# Antibody Fv substitutions against a MaoC-like domain-containing protein

The binder, an antibody Fv, covered a patch of strands and adjoining loops, bordered by helices, on a MaoC-like domain-containing protein from the Parcubacteria group. This surface mixed hydrophobic side chains with acidic residues and a lysine-bearing loop. All structures were predicted, and the binding outcomes were computed from them rather than measured.

Target sequence: MNAKELSFDEIKVGDNASFYRVFMEDEVMKFAELSGDMNPLHTDISYAEGTQFKQRLVHGMLLGSLCSRFVGMCIPGKRCLYLSQNLSFKNPVFIGDEIEVVGTVIFKSEATKILTINIVMKKGKDVVVLGEAKVQVI

Starting design: VH: QVQLVQSGAEVKKPGASVKVSCKAFGYFPIDAPLHWVRQAPGQGLEWVGWIEPEFGRTNYAQKFQGRVTMTRDTSISTAYMELSRLRSDDTAVYYCARLRHGGRLQAIWGQGTMVTVSS VL: DIQMTQSPSSVSASVGDRVTIACRASESINNYLNWYQQRPGKAPQLLIYAADDLESGVPSRFSGSGSGTDFTLTINSLQPEDFATYYCQQWYSAPYTFGGGTKLEIK

In silico complex, binder last:
Amino acid sequence: MNAKELSFDEIKVGDNASFYRVFMEDEVMKFAELSGDMNPLHTDISYAEGTQFKQRLVHGMLLGSLCSRFVGMCIPGKRCLYLSQNLSFKNPVFIGDEIEVVGTVIFKSEATKILTINIVMKKGKDVVVLGEAKVQVI
Amino acid sequence: QVQLVQSGAEVKKPGASVKVSCKAFGYFPIDAPLHWVRQAPGQGLEWVGWIEPEFGRTNYAQKFQGRVTMTRDTSISTAYMELSRLRSDDTAVYYCARLRHGGRLQAIWGQGTMVTVSS
Amino acid sequence: DIQMTQSPSSVSASVGDRVTIACRASESINNYLNWYQQRPGKAPQLLIYAADDLESGVPSRFSGSGSGTDFTLTINSLQPEDFATYYCQQWYSAPYTFGGGTKLEIK
């Protein structure tokens, strides 16, 4: 899969893109090892069964990594310098859940070539992650 | 428009394997799972599993674990479902489908492939 | 696994009737439920997405309602083309189980 290559002038406020992602157990365990976040809520079936969630959760920051995929592959894609990201985690995501990621350009700065991109991740109708990215088109 | 076209009917003996293909025509997002659903004659629908074509991840119903293998070839926009150690109660129409589990997904079903298992 | 109980298993009705089909989940599935129509010899077609969202191109006489464990498909003013089998399916968690189906027959 190749990154999109959009110039600053091609990008308009309101432009959007989307993709889907499912994280499986092996991917969650790889992220746990990579990040060092071995919390049993993500890694231990017996522990998670005893919580209000009844199942292991995907790490919020692993879901947050999909913002990097959006800006680096979709809008602006290749010509991207990632400057900042905020995230809010609204609802849990389980291993095997189908997540829809939608990003929308909400602001462009002509002077700096910086985009502000709103990113919403959903499981069905439920918002699971809200995010805002600031990226410079280079 | 997107269409899913499946391979033709198969007649198999118990103990054999079958491999059903599902080819996508038109734009087909590789980042959403493609599902397999079967229907025995006169019976309801039964979910077999899904394959996510981008990374080749799979999720199978427990009933089929160890007997089903789902694969894909993204270069020809084709997914496959192989079911081994066939039994007479595997006789069914097997569908591939894009199920709508996201707001931007379009629901699309293949035409179905009849697999008959008889001694 | 989440079991989906669909009722009735069959219903006889006349053109113009209002028909209600129920689907109950063995545990809460929030709104992660789709409704399908299947005509004889054809693949299923999606009618209702996520409990209550009418799929594009589906006539407005179809509606869905419910959340949690209890869901309903309603057909107002039944038409000849509506005589088919109807299935619910949960997609809250795998395996994505279907209800047993409701066959709608002409009276």
């Amino acid at each position: 899969m190749n990154a999109k290559e959009l110039s600053f002038d091609e990008i308009k406020v309101g432009d959007n893109a989307s993709f889907y992602r499912v994280f499986m157990e092996d991917e969650v365990m790889k992220f746990a090892e990579l990040s060092g976040d071995m919390n049993p809520l993500h890694t231990d079936i017996s522990y998670a069964e005893g919580t209000q969630f009844k199942q292991r959760l995907v790490h919020g920051m692993l879901l947050g990594s999909l913002c990097s995929r959006f800006v680096g592959m979709c809008i602006p894609g290749k010509r991207c310098l990632y400057l900042s990201q905020n995230l809010s985690f609204k609802n849990p995501v389980f291993i095997g859940d189908e997540i829809e990621v939608v990003g929308t350009v909400i602001f462009k700065s002509e002077a700096t070539k910086i985009l502000t991109i709103n990113i919403v991740m959903k499981k069905g109708k439920d918002v699971v992650v809200l995010g805002e990215a600031k990226v410079q088109v280079i | 428009q997107v269409q899913l076209v499946q391979s033709g009917a198969e007649v198999k003996k118990p103990g054999a394997s079958v491999k059903v293909s599902c080819k996508a025509f038109g734009y087909f997002p590789i980042d959403a799972p493609l599902h397999w659903v079967r229907q025995a004659p006169g019976q309801g629908l039964e979910w077999v599993g899904w394959i996510e074509p981008e990374f080749g991840r799979t999720n199978y119903a427990q009933k089929f674990q160890g007997r089903v293998t789902m694969t894909r070839d993204t270069s020809i926009s084709t997914a496959y479902m192989e079911l081994s150690r066939l039994r007479s109660d595997d006789t069914a129409v097997y569908y591939c489908a894009r199920l709508r589990h996201g707001g931007r997904l379009q629901a699309i079903w293949g035409q179905g492939t009849m697999v008959t298992v008889s001694s | 696994d989440i079991q989906m109980t669909q009722s009735p298993s069959s219903v006889s009705a006349s053109v113009g009737d209002r028909v209600t089909i129920a689907c109950r989940a063995s545990e809460s599935i929030n709104n992660y439920l789709n409704w399908y129509q299947q005509r004889p010899g054809k693949a299923p077609q999606l009618l209702i997405y996520a409990a209550d969202d009418l799929e594009s191109g589906v006539p407005s006489r179809f509606s869905g309602s419910g959340s949690g464990t209890d869901f309903t498909l309603t057909i107002n003013s039944l038409q000849p083309e509506d005589f088919a089998t109807y299935y619910c399916q949960q997609w809250y968690s795998a395996p994505y189980t279907f209800g047993g189906g409701t066959k709608l027959e002409i009276k």

HC and LC mark the binder's heavy and light chains, each numbered sequentially rather than by an antibody scheme. Every round was built on and compared with the baseline, the best design so far.

## Round 1: LC N31E + LC Y96R

LC N31E + LC Y96R replaced an asparagine that grazed target K125 and a tyrosine in marginal contact with target G96 and E98. In the computational screen, the pair was predicted to weaken binding. No reliable binding pose emerged, and neither substitution could be singled out as the cause.

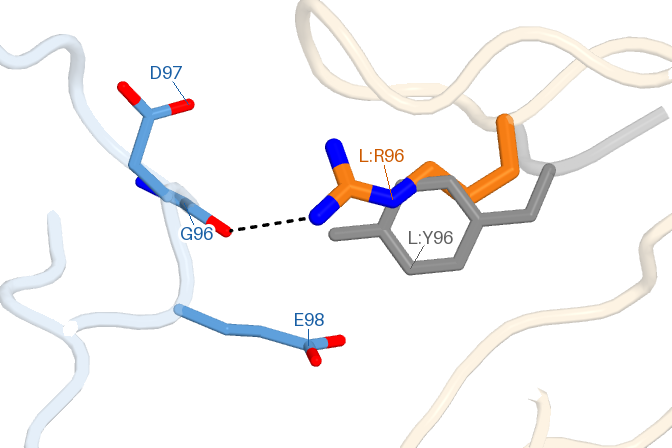
LC Y96R is shown with the old side chain in gray, the new one in orange, and target G96, D97 and E98 in blue. Throughout, dashed lines are the polar contacts of just the one model drawn; the text goes by what most predictions agree on, which may be fewer bonds.

## Round 2: LC A50Y

LC A50Y enlarged an alanine that lay against target K125 and made a backbone hydrogen bond to it. Binding was expected to decrease relative to the baseline. The variant could not be placed confidently, perhaps because a ring was too bulky for this spot.

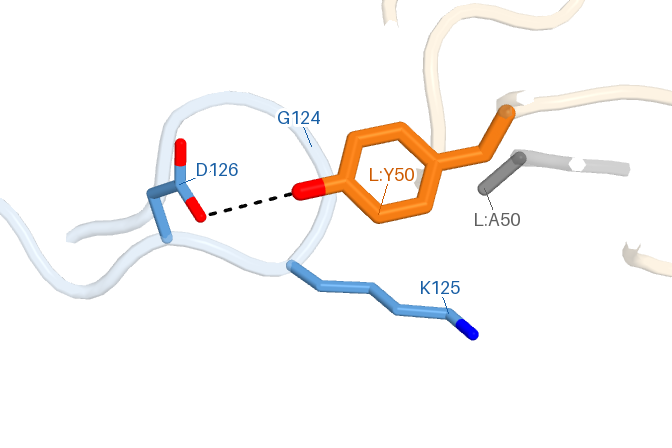
LC A50Y is shown with target G124, K125 and D126.

## Round 3: LC Y92N

LC Y92N replaced a tyrosine whose backbone hydrogen-bonded to target K123. Introducing it was predicted to raise binding greatly, and the variant became the baseline. Asparagine made the same backbone bond, so the contacts did not explain the gain.

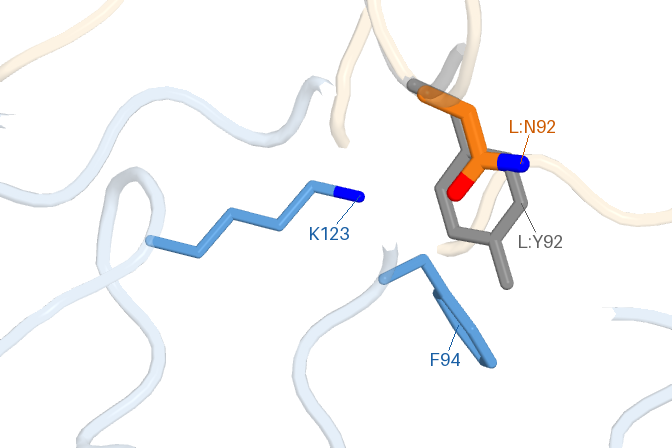
LC Y92N is shown with target F94 and K123.

## Round 4: HC R104S

HC R104S removed an arginine that hydrogen-bonded to target N16, rested on target E100 and V102, and bonded to E100 through its backbone. The variant's predicted affinity sank below the baseline. Serine kept the backbone bond and added hydrogen bonds to target Y20 and E100, which apparently could not replace arginine's reach and packing.

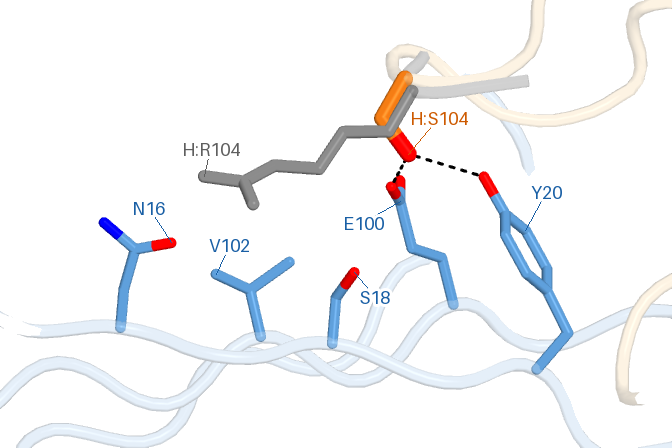
HC R104S is shown with target N16, Y20, E100 and V102.

## Round 5: HC D31W

HC D31W replaced an aspartate that touched target F19 and Y20 and hydrogen-bonded to the latter's backbone. Modelled binding trailed that of the baseline. In a different pose, tryptophan contacted target Y20 and E98 and hydrogen-bonded to E98. Its bulk and the lost backbone bond may have displaced the binder.

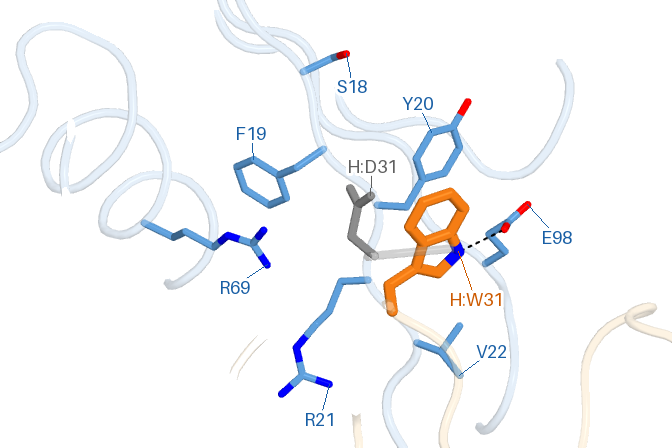
HC D31W is shown with target F19, Y20 and E98.

## Round 6: HC R104K

HC R104K put lysine in place of the arginine spanning target N16, E100 and V102. It was predicted to weaken binding sharply, and no dependable pose was found. Together with the serine result, this suggested that the site favored arginine's flat, hydrogen-bonding guanidinium group, with positive charge alone being insufficient.

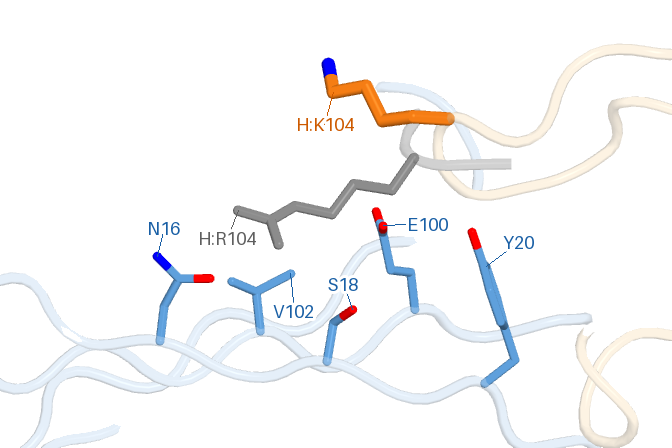
HC R104K is shown with target N16, E100 and V102.

## Round 7: HC H101Y + LC W91F

HC H101Y + LC W91F changed a histidine that touched and hydrogen-bonded to target E98, and a tryptophan lying on target G124. Binding was expected to fall far below the baseline. The pose was uncertain, and the effects of the two ring changes could not be separated.

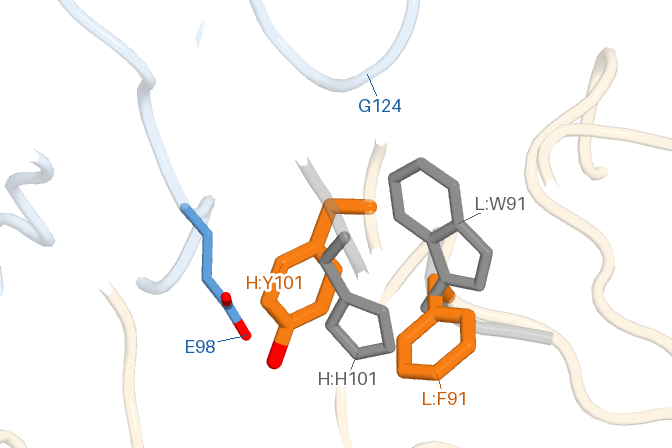
HC H101Y + LC W91F is laid onto the earlier design's pose, with target E98 and G124.

## Round 8: HC W50Y

HC W50Y replaced the tryptophan covering target V22 and M24. Introducing it lowered computed binding greatly and left no trustworthy pose. The smaller, more polar tyrosine probably covered this hydrophobic pair less well.

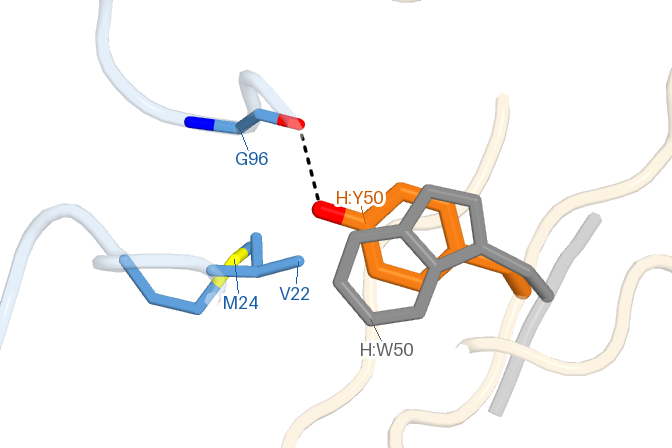
HC W50Y is shown with target V22, M24 and G96.

## Round 9: HC R57K + HC R104S

HC R57K + HC R104S replaced two arginines. HC R57 formed salt bridges with target D26 and E27 near the like-charged K30, while HC R104 engaged target N16, E100 and V102. Predicted affinity dropped far below the baseline.

In a shifted pose, HC K57 still touched target E27 but bridged only to D26. HC S104 hydrogen-bonded to target Y20 and E100 without the backbone bond, and HC H101 lost its bond to target E98. The drop exceeded that for HC R104S alone, suggesting that lysine added a cost in this setting.

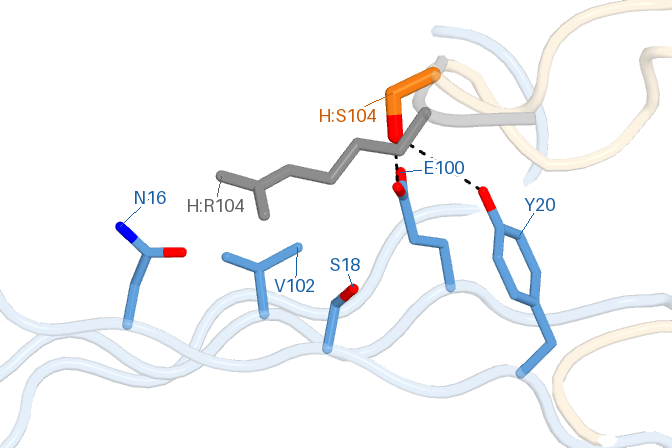
HC R104S is shown with target N16, Y20, E100 and V102.

## Round 10: HC W50R

HC W50R exchanged the tryptophan over target V22 and M24 for a charged residue. Modelled binding lagged far behind the baseline, with no reliable pose. As with tyrosine, losing the broad hydrophobic indole ring was the likely cause.

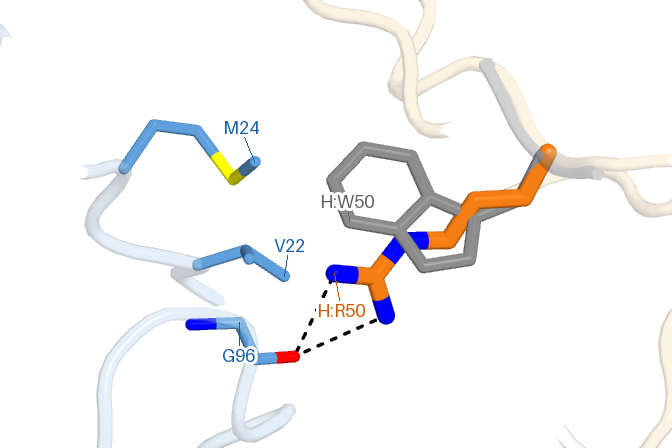
HC W50R is shown with target V22, M24 and G96.

## Round 11: HC N59F

HC N59F replaced an asparagine resting against target M24. It was predicted to leave binding about unchanged and was not kept. Phenylalanine only brushed that methionine, so its added hydrophobic surface apparently went unused.

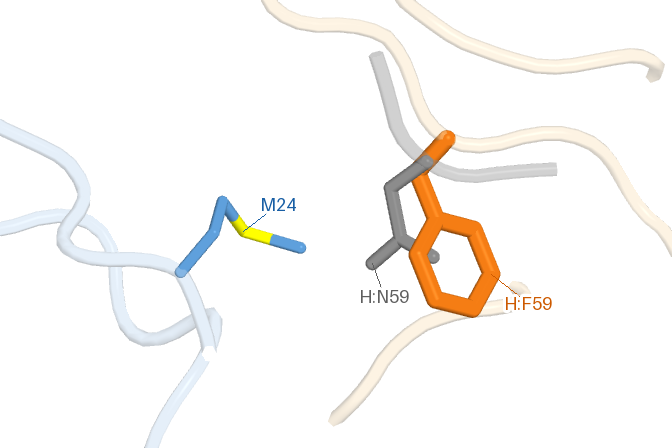
HC N59F is shown with target M24.

## Round 12: HC H101Q

HC H101Q replaced the histidine hydrogen-bonded to target E98. Binding was expected to decrease from the baseline. Glutamine kept the contact but not the bond. HC G103 also lost its backbone bond to target E100, and HC R104 its packing on target E100 and V102. This disturbance of the loop probably outweighed new LC contacts with target K123 and D126.

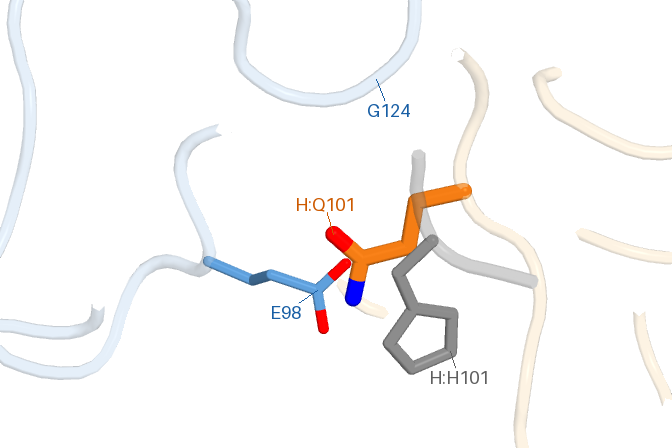
HC H101Q is shown with target E98 and G124.

## Round 13: HC A32R

HC A32R lengthened an alanine lying against target Y20. Introducing it was predicted to lower binding steeply. Arginine kept that contact and gained a salt bridge to target E98, but HC H101, G103 and R104 each lost an interaction. The long side chain may have crowded their loop, CDR-H3.

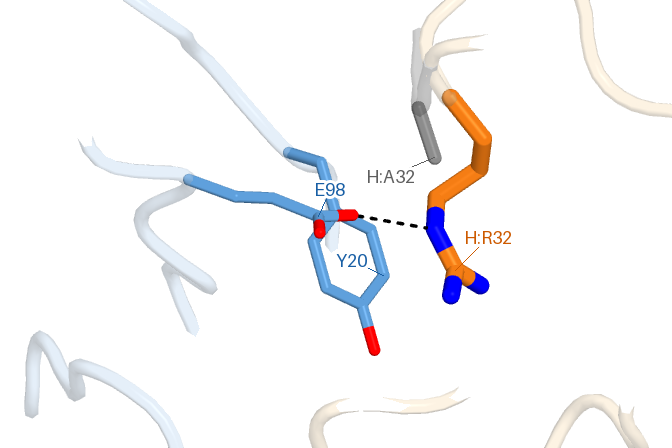
HC A32R is shown with target Y20 and E98.

## Round 14: HC G103E

HC G103E added a side chain to a glycine whose backbone bonded to target E100. Predicted affinity rose above the baseline, and the substitution was carried forward. Glutamate kept the bond and reached target G124 and K125, while LC Y96 gained a hydrogen bond to target E98. Extra packing and a negative charge near lysine plausibly helped, although no salt bridge was seen.

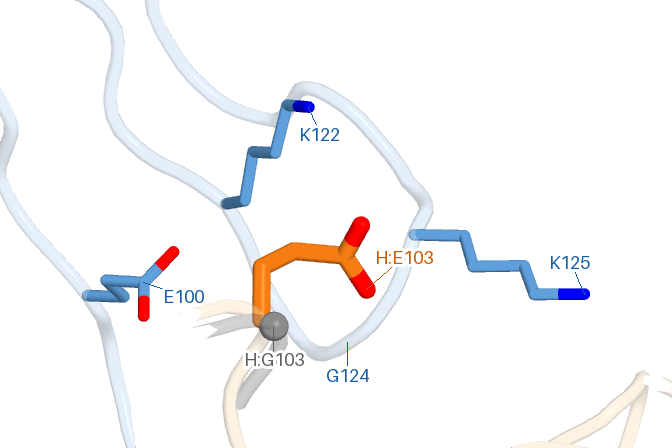
HC G103E is shown with target E100, K122, G124 and K125.

## Round 15: HC P33L + HC R57K

HC P33L + HC R57K replaced a proline touching target V22 and E98, and an arginine salt-bridged to target E27 near the target's positive R21 and K30. Modelled binding surpassed that of the baseline, and both were kept.

Leucine retained proline's partners. Lysine held the salt bridge, touched target M24 and avoided the like charges. HC E103 gained packing on target E100, whereas HC A32 lost contact with target Y20 and HC H101 with target E98. Fuller packing or reduced repulsion may have helped, but neither substitution was tested alone.

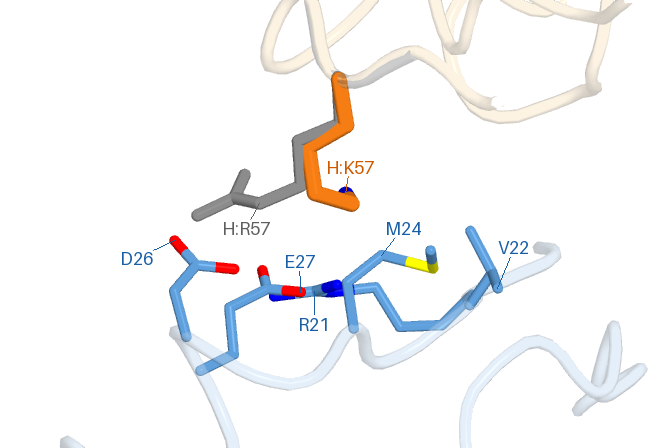
HC R57K is shown with target R21, M24, D26 and E27.

## Round 16: LC Y32Q

LC Y32Q replaced a tyrosine that lay against target K123 and hydrogen-bonded to target D126. It was predicted to weaken binding. Glutamine kept the lysine contact but lost the bond, and LC A50 lost its backbone bond to target K125. Tyrosine's rigid reach probably helped hold this loop.

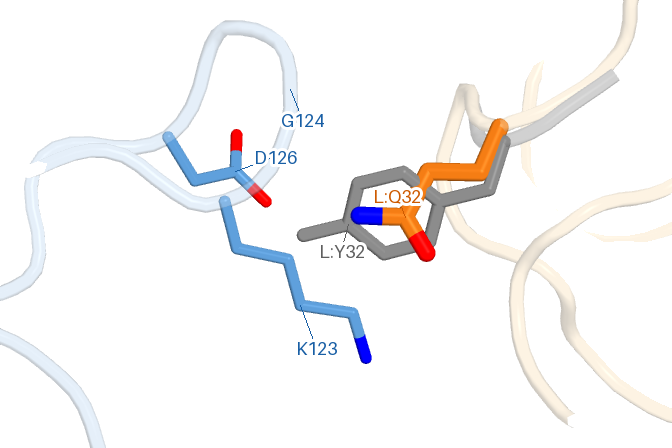
LC Y32Q is shown with target K123, G124 and D126.

## Final design and the target's preferences

The best design came from round 15 and carried HC P33L + HC R57K + HC G103E + LC Y92N. It had a confidently modelled interface and was predicted to bind far better than the start.

Final design: VH: QVQLVQSGAEVKKPGASVKVSCKAFGYFPIDALLHWVRQAPGQGLEWVGWIEPEFGKTNYAQKFQGRVTMTRDTSISTAYMELSRLRSDDTAVYYCARLRHGERLQAIWGQGTMVTVSS VL: DIQMTQSPSSVSASVGDRVTIACRASESINNYLNWYQQRPGKAPQLLIYAADDLESGVPSRFSGSGSGTDFTLTINSLQPEDFATYYCQQWNSAPYTFGGGTKLEIK

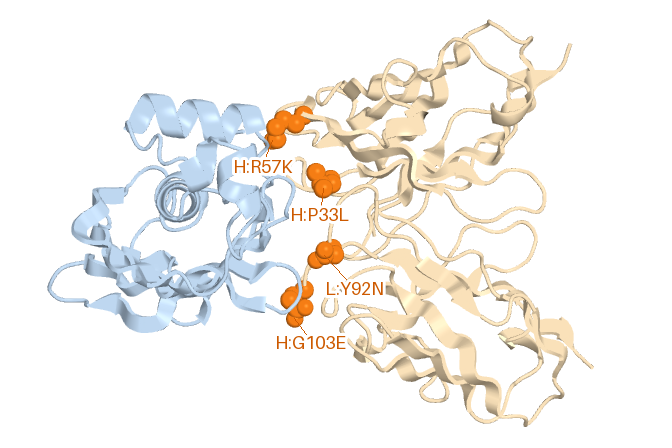
The final complex is shown with the target in pale blue, the binder in pale orange and side chains differing from the start as orange spheres.

The predictions favored tryptophan at HC 50 over target V22 and M24, and arginine at HC 104 across target N16, E100 and V102. They also preferred aspartate at HC 31 beside the target Y20 backbone. At the target's K123–D126 loop, they favored tyrosine at LC 32, a small residue at LC 50, glutamate at HC 103 and, for unclear reasons, asparagine at LC 92. LC D52 and D53 supplied salt bridges to target K125 but were never varied. Leucine at HC 33 and lysine at HC 57 were favored as a pair. Histidine was preferred to glutamine at HC 101, although its contacts were absent from the final model.

The predictions disfavored bulky replacements at HC 31, HC 32 and LC 50, and even conservative changes at HC 50 and HC 104. New hydrogen bonds or salt bridges tended not to improve predicted binding when they came at the cost of the contacts made by HC R104.